# Editing a nanobody against a heavy-metal-associated domain

The target is a heavy-metal-associated domain-containing protein from Candidatus Sysuiplasma superficiale.

Target sequence: MNENHRESVMLRVSGMTCQDCVMHVKKAILSLDGVTDAKVDLKTGDANVVYEPERVKPDDILALRIFRPPSHYSASIKER

Starting nanobody, numbered sequentially rather than by an antibody scheme: QVQLQESGGGLVQAGGSLRLSCKASGIVSLIKLETWYRQAPGKERELVALINDRGVTGTVDSVKGRFTISRDNVQNTVYLEMNNLKPEDTAVYYCNAILRYTGAEYWGQGTQVTVSS

Structure prediction before any mutation:
Amino acid sequence: MNENHRESVMLRVSGMTCQDCVMHVKKAILSLDGVTDAKVDLKTGDANVVYEPERVKPDDILALRIFRPPSHYSASIKER
Amino acid sequence: QVQLQESGGGLVQAGGSLRLSCKASGIVSLIKLETWYRQAPGKERELVALINDRGVTGTVDSVKGRFTISRDNVQNTVYLEMNNLKPEDTAVYYCNAILRYTGAEYWGQGTQVTVSS
């Protein structure tokens, strides 16, 4: 169920050039324990990530291997 | 810790439908994310659809509107419903699971889907 301690963070993701890229990024984010949802938009480069703050933090999401060299994707927290 | 078995593949005419099943066994409560991939001869394996432990789904553009991923929690089975099949959908379809905590990845053996014109 999704009624517990859930927070969201908006990321800016660089390097996505096609919908296949979007799905790779979405899979990587959704694979991280504590993440419950990830909505990734190709046109804007935005990713809205919903997570359980007792299990994962935004810095853990940014540290995902897909966002680190040699990957061509990168991410940062988008100011709201 | 988890075993995956695909089924439901076969030969179907273009425009037809198939439903693939991925039955999980073992410590299924550890599964964080399940993904369907496919691999056509001479091509790289490609992501098709995914579903996480909260029911969030995604599909690639080439199958959007034609394929639907879903899960049956009683049977511990993830389905890929494939409608309006095209010859370019011909491939071996693989089920993949990623476990929470460790991120360990498990693959099924694959099921062949062949779409004739």

All structures and outcomes here are computed predictions, not laboratory measurements.

## Step 1: Asn52Glu

Binder Asn52, in CDR2, hydrogen-bonds to the backbone of target Thr36. What does Asn52Glu do?

Prediction: The modelled interaction gets much weaker than the starting design's. The nanobody shifts, and Glu52 forms a salt bridge with target Lys26 but lies near target Asp37. That repulsion, along with packing lost at binder Lys32, Leu33 and Leu50, probably outweighs the new contacts.

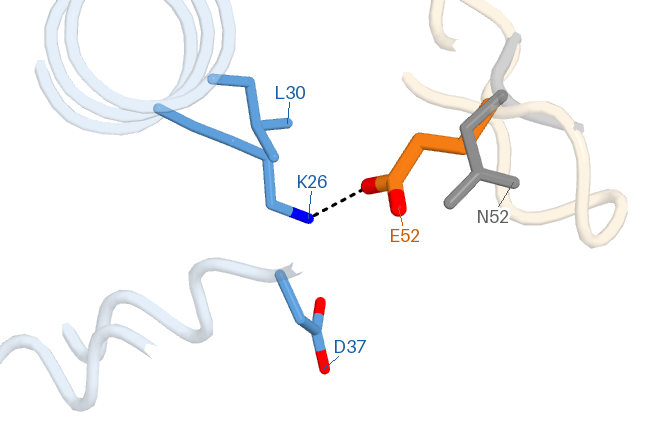
Asn52Glu near target Lys26, Leu30 and Asp37, with the old binder overlaid on the new pose (old side chain gray, new orange, target residues blue). The close-ups each come from a single predicted structure, whose polar contacts are dashed; only those that persist from model to model count as bonds in the text.

## Step 2: Gly103Arg

Binder Gly103, in CDR3, has no consistent contact with the target. How does Gly103Arg fare?

Prediction: It comes out ahead and becomes the best design so far. Arg103 only grazes target Ser31, Leu32 and Leu64. Its reach may extend the interface, or replacing glycine may steady the loop, but such light contacts leave the cause uncertain.

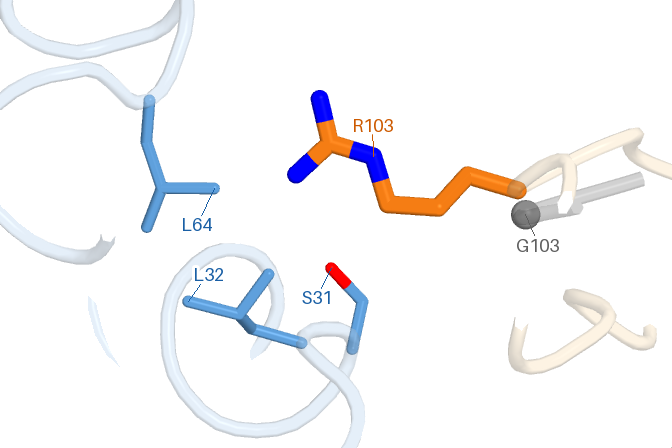
Gly103Arg beside target Ser31, Leu32 and Leu64.

## Step 3: Leu33Thr and Val56Leu

Binder Leu33 (CDR1) rests against target Lys27, Leu30 and Ser31, and binder Val56 (CDR2) against target Asp37. What follows from Leu33Thr with Val56Leu?

Prediction: A large predicted loss, with no reliable placement of the nanobody. Threonine may cover the target helix poorly, or leucine may crowd the neighboring strand; the two effects cannot be separated.

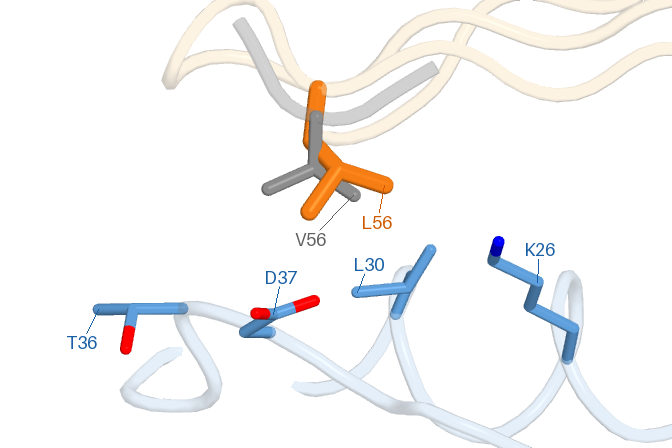
Val56Leu beside target Lys26, Leu30, Thr36 and Asp37.

## Step 4: Val56His

What about Val56His alone, where the binder's valine meets target Asp37?

Prediction: It is computed to be strongly unfavorable. His56 keeps that contact and hydrogen-bonds to the backbone of target Thr36, while binder Tyr37 and Asp61 also gain contacts. These additions do not explain the loss, though the site may prefer a compact side chain.

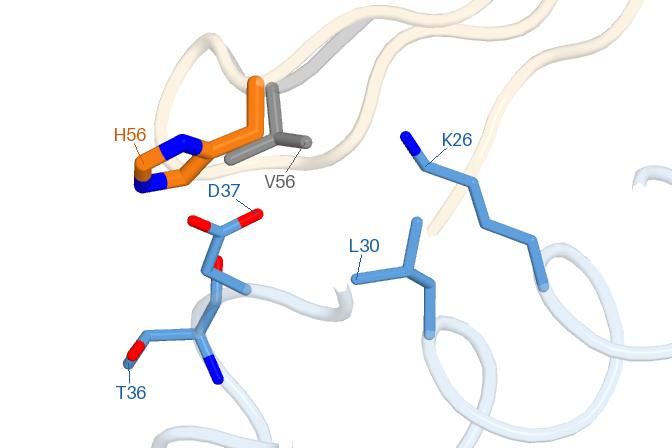
Val56His beside target Lys26, Leu30, Thr36 and Asp37.

## Step 5: Val28Thr and Arg103Gly

Binder Val28 (CDR1) makes no lasting contact, while binder Arg103 brushes target Ser31, Leu32 and Leu64. What do Val28Thr and Arg103Gly do together?

Prediction: They are predicted to diminish binding. Neither new residue steadily engages the target. Losing the arginine is the likelier cause, since adding it alone helps in step 2.

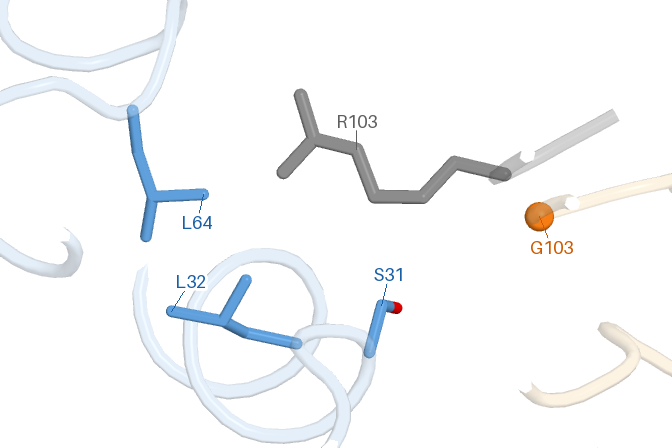
Arg103Gly beside target Ser31, Leu32 and Leu64.

## Step 6: Leu50Glu and Arg103Asp

Binder Leu50 (CDR2) lies against target Met23 and Lys27, and binder Arg103 skims target Ser31, Leu32 and Leu64. How does Leu50Glu with Arg103Asp compare?

Prediction: The pair falls far behind, and no dependable binding pose emerges. Glutamate probably suits the greasy methionine and the lysine's hydrocarbon stem poorly, but replacing the arginine may also cost.

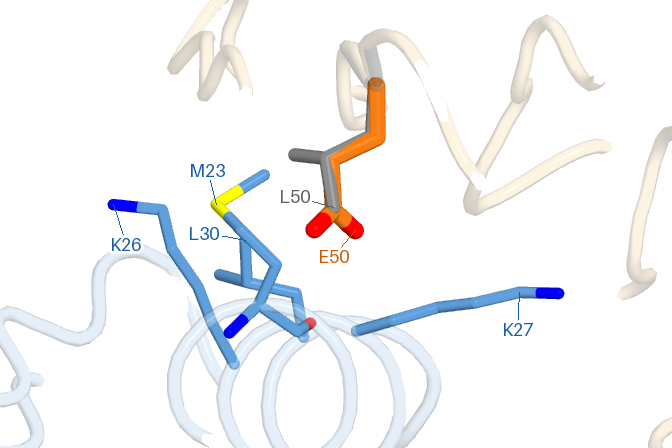
Leu50Glu, overlaid on the earlier pose, near target Met23, Lys26, Lys27 and Leu30.

## Step 7: Thr57Val and Asn96Asp

Binder Thr57 (CDR2) just reaches target Lys26, and binder Asn96 (CDR3) just reaches target Lys27. What comes of Thr57Val with Asn96Asp?

Prediction: The modelled interaction is about unchanged, and neither edit is kept. Val57 remains peripheral, while Asp96 forms a salt bridge with target Lys27. That lysine already pairs with binder Glu105, so another acid may add little.

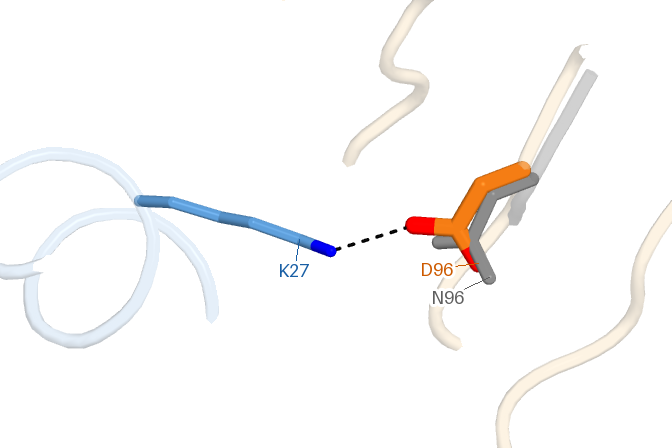
Asn96Asp beside target Lys27.

## Step 8: Gly58Ile

Binder Gly58, in CDR2, makes only faint contact with target Met23 and Lys26. What is the effect of Gly58Ile?

Prediction: It is predicted to diminish binding sharply. Ile58 presses against both residues, but binder Leu50 loses target Met23, binder Asp61 loses target Gln19, and binder Asp53 nears the like-charged target Asp33. The added bulk seems to displace existing contacts.

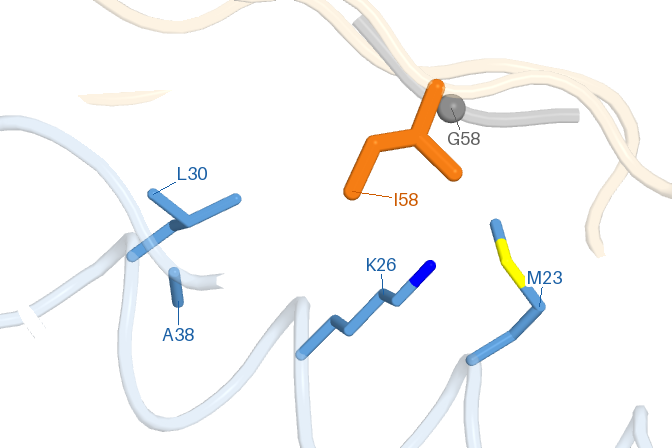
Gly58Ile beside target Met23, Lys26, Leu30 and Ala38.

## Step 9: Val56Trp

Binder Val56 sits against Asp37 on a target strand. What happens with Val56Trp?

Prediction: The modelled interaction gets far weaker, and the nanobody's position becomes uncertain. Tryptophan is probably too large here, consistent with the histidine and leucine variants.

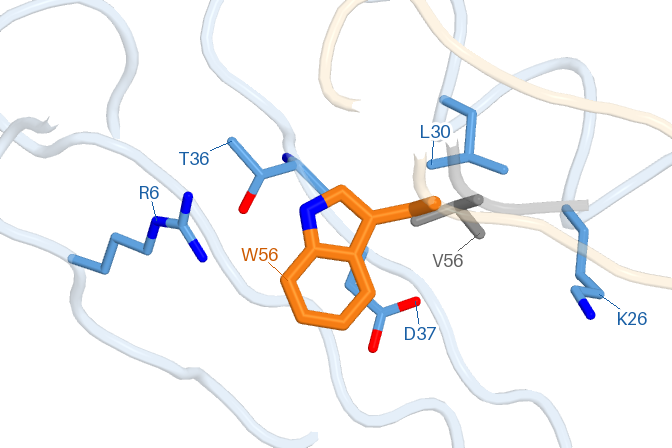
Val56Trp beside target Arg6, Lys26, Leu30, Thr36 and Asp37.

## Step 10: Leu50Glu and Arg100Lys

Binder Leu50 covers target Met23 and Lys27, while binder Arg100 (CDR3) forms a salt bridge with target Asp33, near target Arg55. How do Leu50Glu and Arg100Lys fare?

Prediction: They come out far behind. The nanobody adopts a different pose, with Glu50 against target Leu64 and hydrogen-bonded to the backbone of target Arg65, and Lys100 without a steady partner. Charge at position 50 is again a suspect, though not isolated.

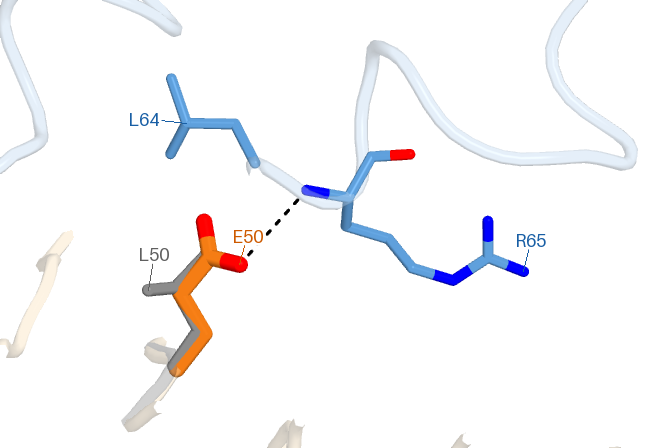
Leu50Glu near target Leu64 and Arg65, with the old binder overlaid on the new pose.

## Step 11: Leu33Asp and Asn52Tyr

Binder Leu33 contacts target Lys27, Leu30 and Ser31, and binder Asn52 bonds to the backbone of target Thr36. What does Leu33Asp with Asn52Tyr bring?

Prediction: A large predicted loss, leaving no trustworthy pose. Aspartate may bury a charge against target Leu30, and tyrosine may be too bulky beside the strand. Either or both could be responsible.

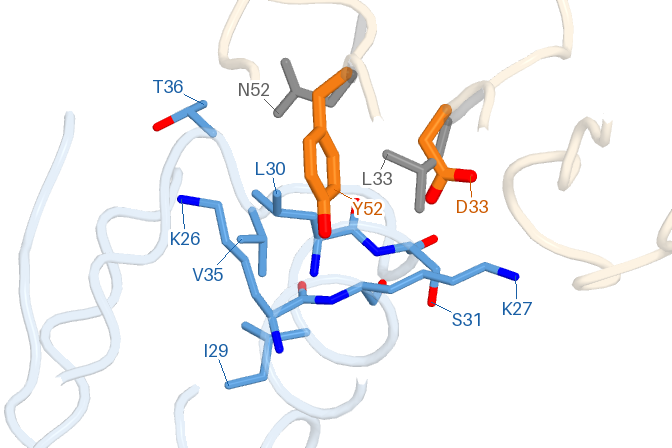
Asn52Tyr and Leu33Asp, overlaid on the earlier pose, near target Lys27, Leu30, Ser31 and Thr36.

## Step 12: Leu50Lys

What if Leu50Lys alone replaces the binder leucine lying on target Met23 and Lys27?

Prediction: The edit is computed to be highly unfavorable, and the nanobody cannot be placed with confidence. Nearby target lysines may repel it, but since the glutamate variants also fall behind, a need for nonpolar packing is the simpler inference.

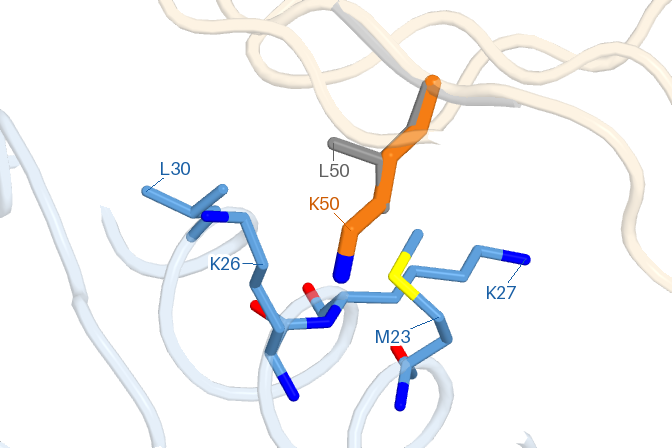
Leu50Lys, overlaid on the earlier pose, near target Met23, Lys26, Lys27 and Leu30.

## Step 13: Arg100Gln

Binder Arg100 pairs with target Asp33 while sitting near the positive target Arg55. What does Arg100Gln change?

Prediction: Predicted binding stays about level, and the edit is not kept. Gln100 only brushes both residues, while binder Tyr101 gains a backbone hydrogen bond to target Asp33. That bond and reduced repulsion may offset the lost salt bridge.

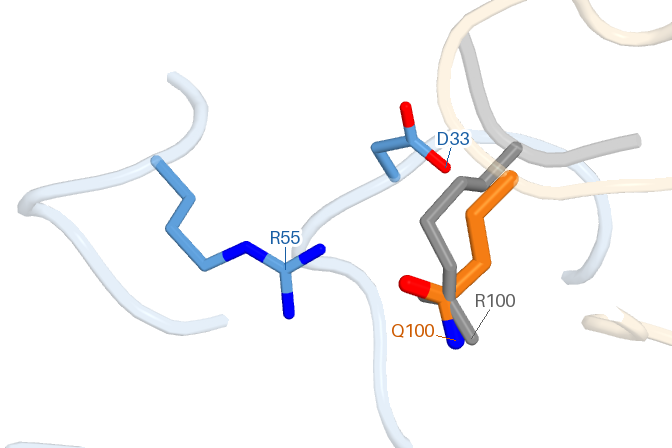
Arg100Gln beside target Asp33 and Arg55.

## Step 14: Leu50Ile and Ile98Phe

Binder Leu50 meets target Met23 and Lys27, and binder Ile98 (CDR3) meets target Lys27 and Ser31. How does Leu50Ile with Ile98Phe turn out?

Prediction: The modelled interaction gets weaker. Ile50 keeps both partners and adds target Lys26, which also gains a hydrogen bond with the backbone of binder Thr57. Phe98 retains only target Ser31. Poorer fit around target Lys27 is plausible, but neither edit is tested alone.

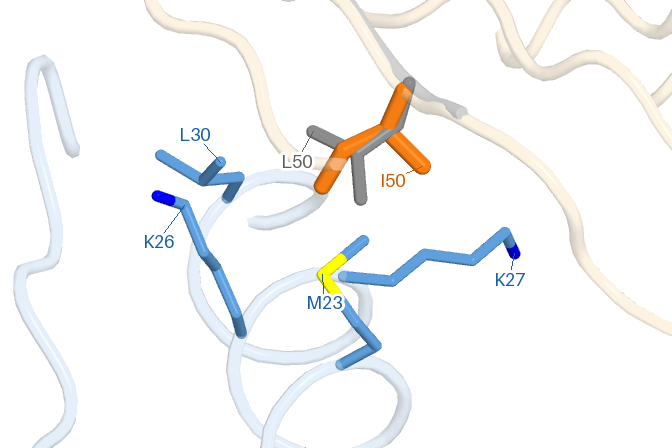
Leu50Ile beside target Met23, Lys26, Lys27 and Leu30.

## Step 15: Arg100Pro

Binder Arg100 offers target Asp33 both packing and an opposite charge. Where does Arg100Pro leave the design?

Prediction: It comes out behind. Pro100 still leans on target Asp33, without the salt bridge. Glutamine gives up that bridge at little cost, so proline's constraint on the loop is the likelier problem.

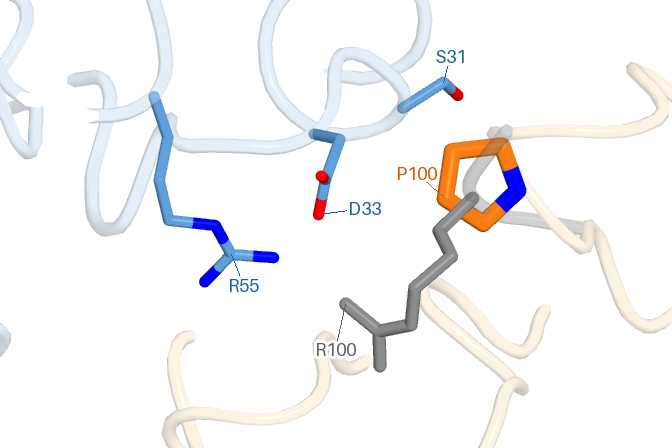
Arg100Pro beside target Ser31, Asp33 and Arg55.

## Step 16: Asn52Ser and Arg54Asn

Binder Asn52 bonds to the backbone of target Thr36. Binder Arg54, also in CDR2, rests on that threonine and pairs with target Glu52, close to target Arg6 and Arg55. What do Asn52Ser and Arg54Asn do together?

Prediction: They give a predicted gain over the best design so far, and both are kept. Ser52 has no steady contact, while Asn54 lies against target Thr36 and takes over the backbone hydrogen bond. Binder Tyr101 also settles against target Asp33. Relief from the target's arginines may outweigh the lost salt bridge, though the credit belongs to the pair.

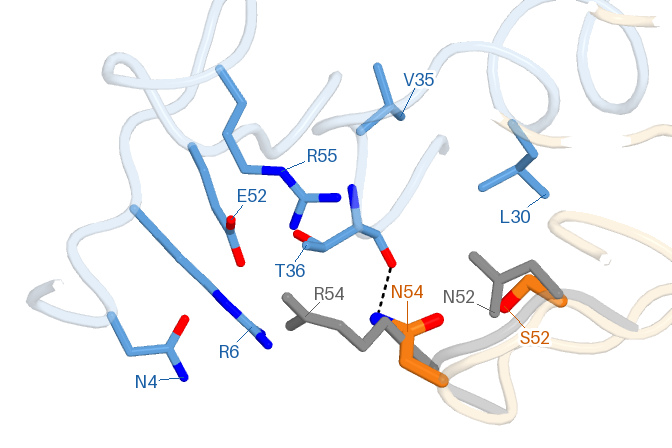
Arg54Asn and Asn52Ser near target Arg6, Thr36, Glu52 and Arg55.

## Which design is best overall?

The best design carries Asn52Ser, Arg54Asn and Gly103Arg. It comes out far ahead of the start in the prediction, with a confidently modelled interface.

Final sequence: QVQLQESGGGLVQAGGSLRLSCKASGIVSLIKLETWYRQAPGKERELVALISDNGVTGTVDSVKGRFTISRDNVQNTVYLEMNNLKPEDTAVYYCNAILRYTRAEYWGQGTQVTVSS

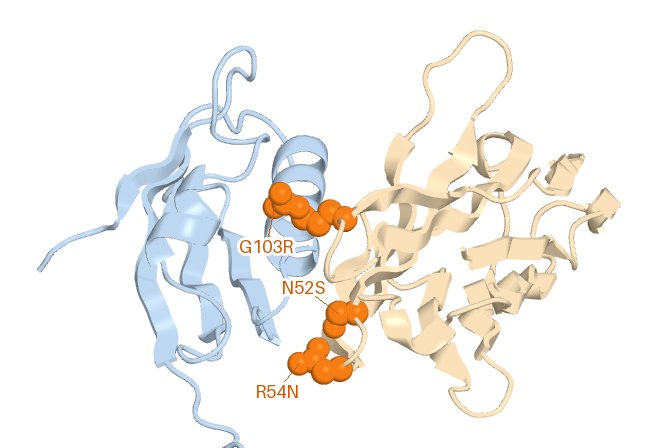
The final complex, with the target pale blue, the binder pale orange and side chains that differ from the start as orange spheres.

## What does this target want from a binder?

The predictions favor aliphatic side chains along the target helix bearing Met23, Lys27, Leu30 and Ser31, supplied by binder Leu33, Leu47, Leu50, Val60 and Ile98. Binder Tyr37 and Glu105 add a hydrogen bond and a salt bridge to target Lys27.

Beside that patch, they favor hydrogen bonds to the target backbone, from binder Lys32 to target Leu30 and Val35, and from a neutral binder Asn54, accompanied by a small Ser52, to target Thr36. In the binder's CDR3, arginine is preferred to glycine at 103, and position 100 accepts arginine or glutamine.

On the binder, the predictions argue against charge at 50, glutamate at 52, extra bulk at 56 or 58, and proline at 100. Polar replacements for Leu33 also look risky, though they appear only alongside other edits. An added contact is not enough by itself, especially when it disturbs the packing on the helix.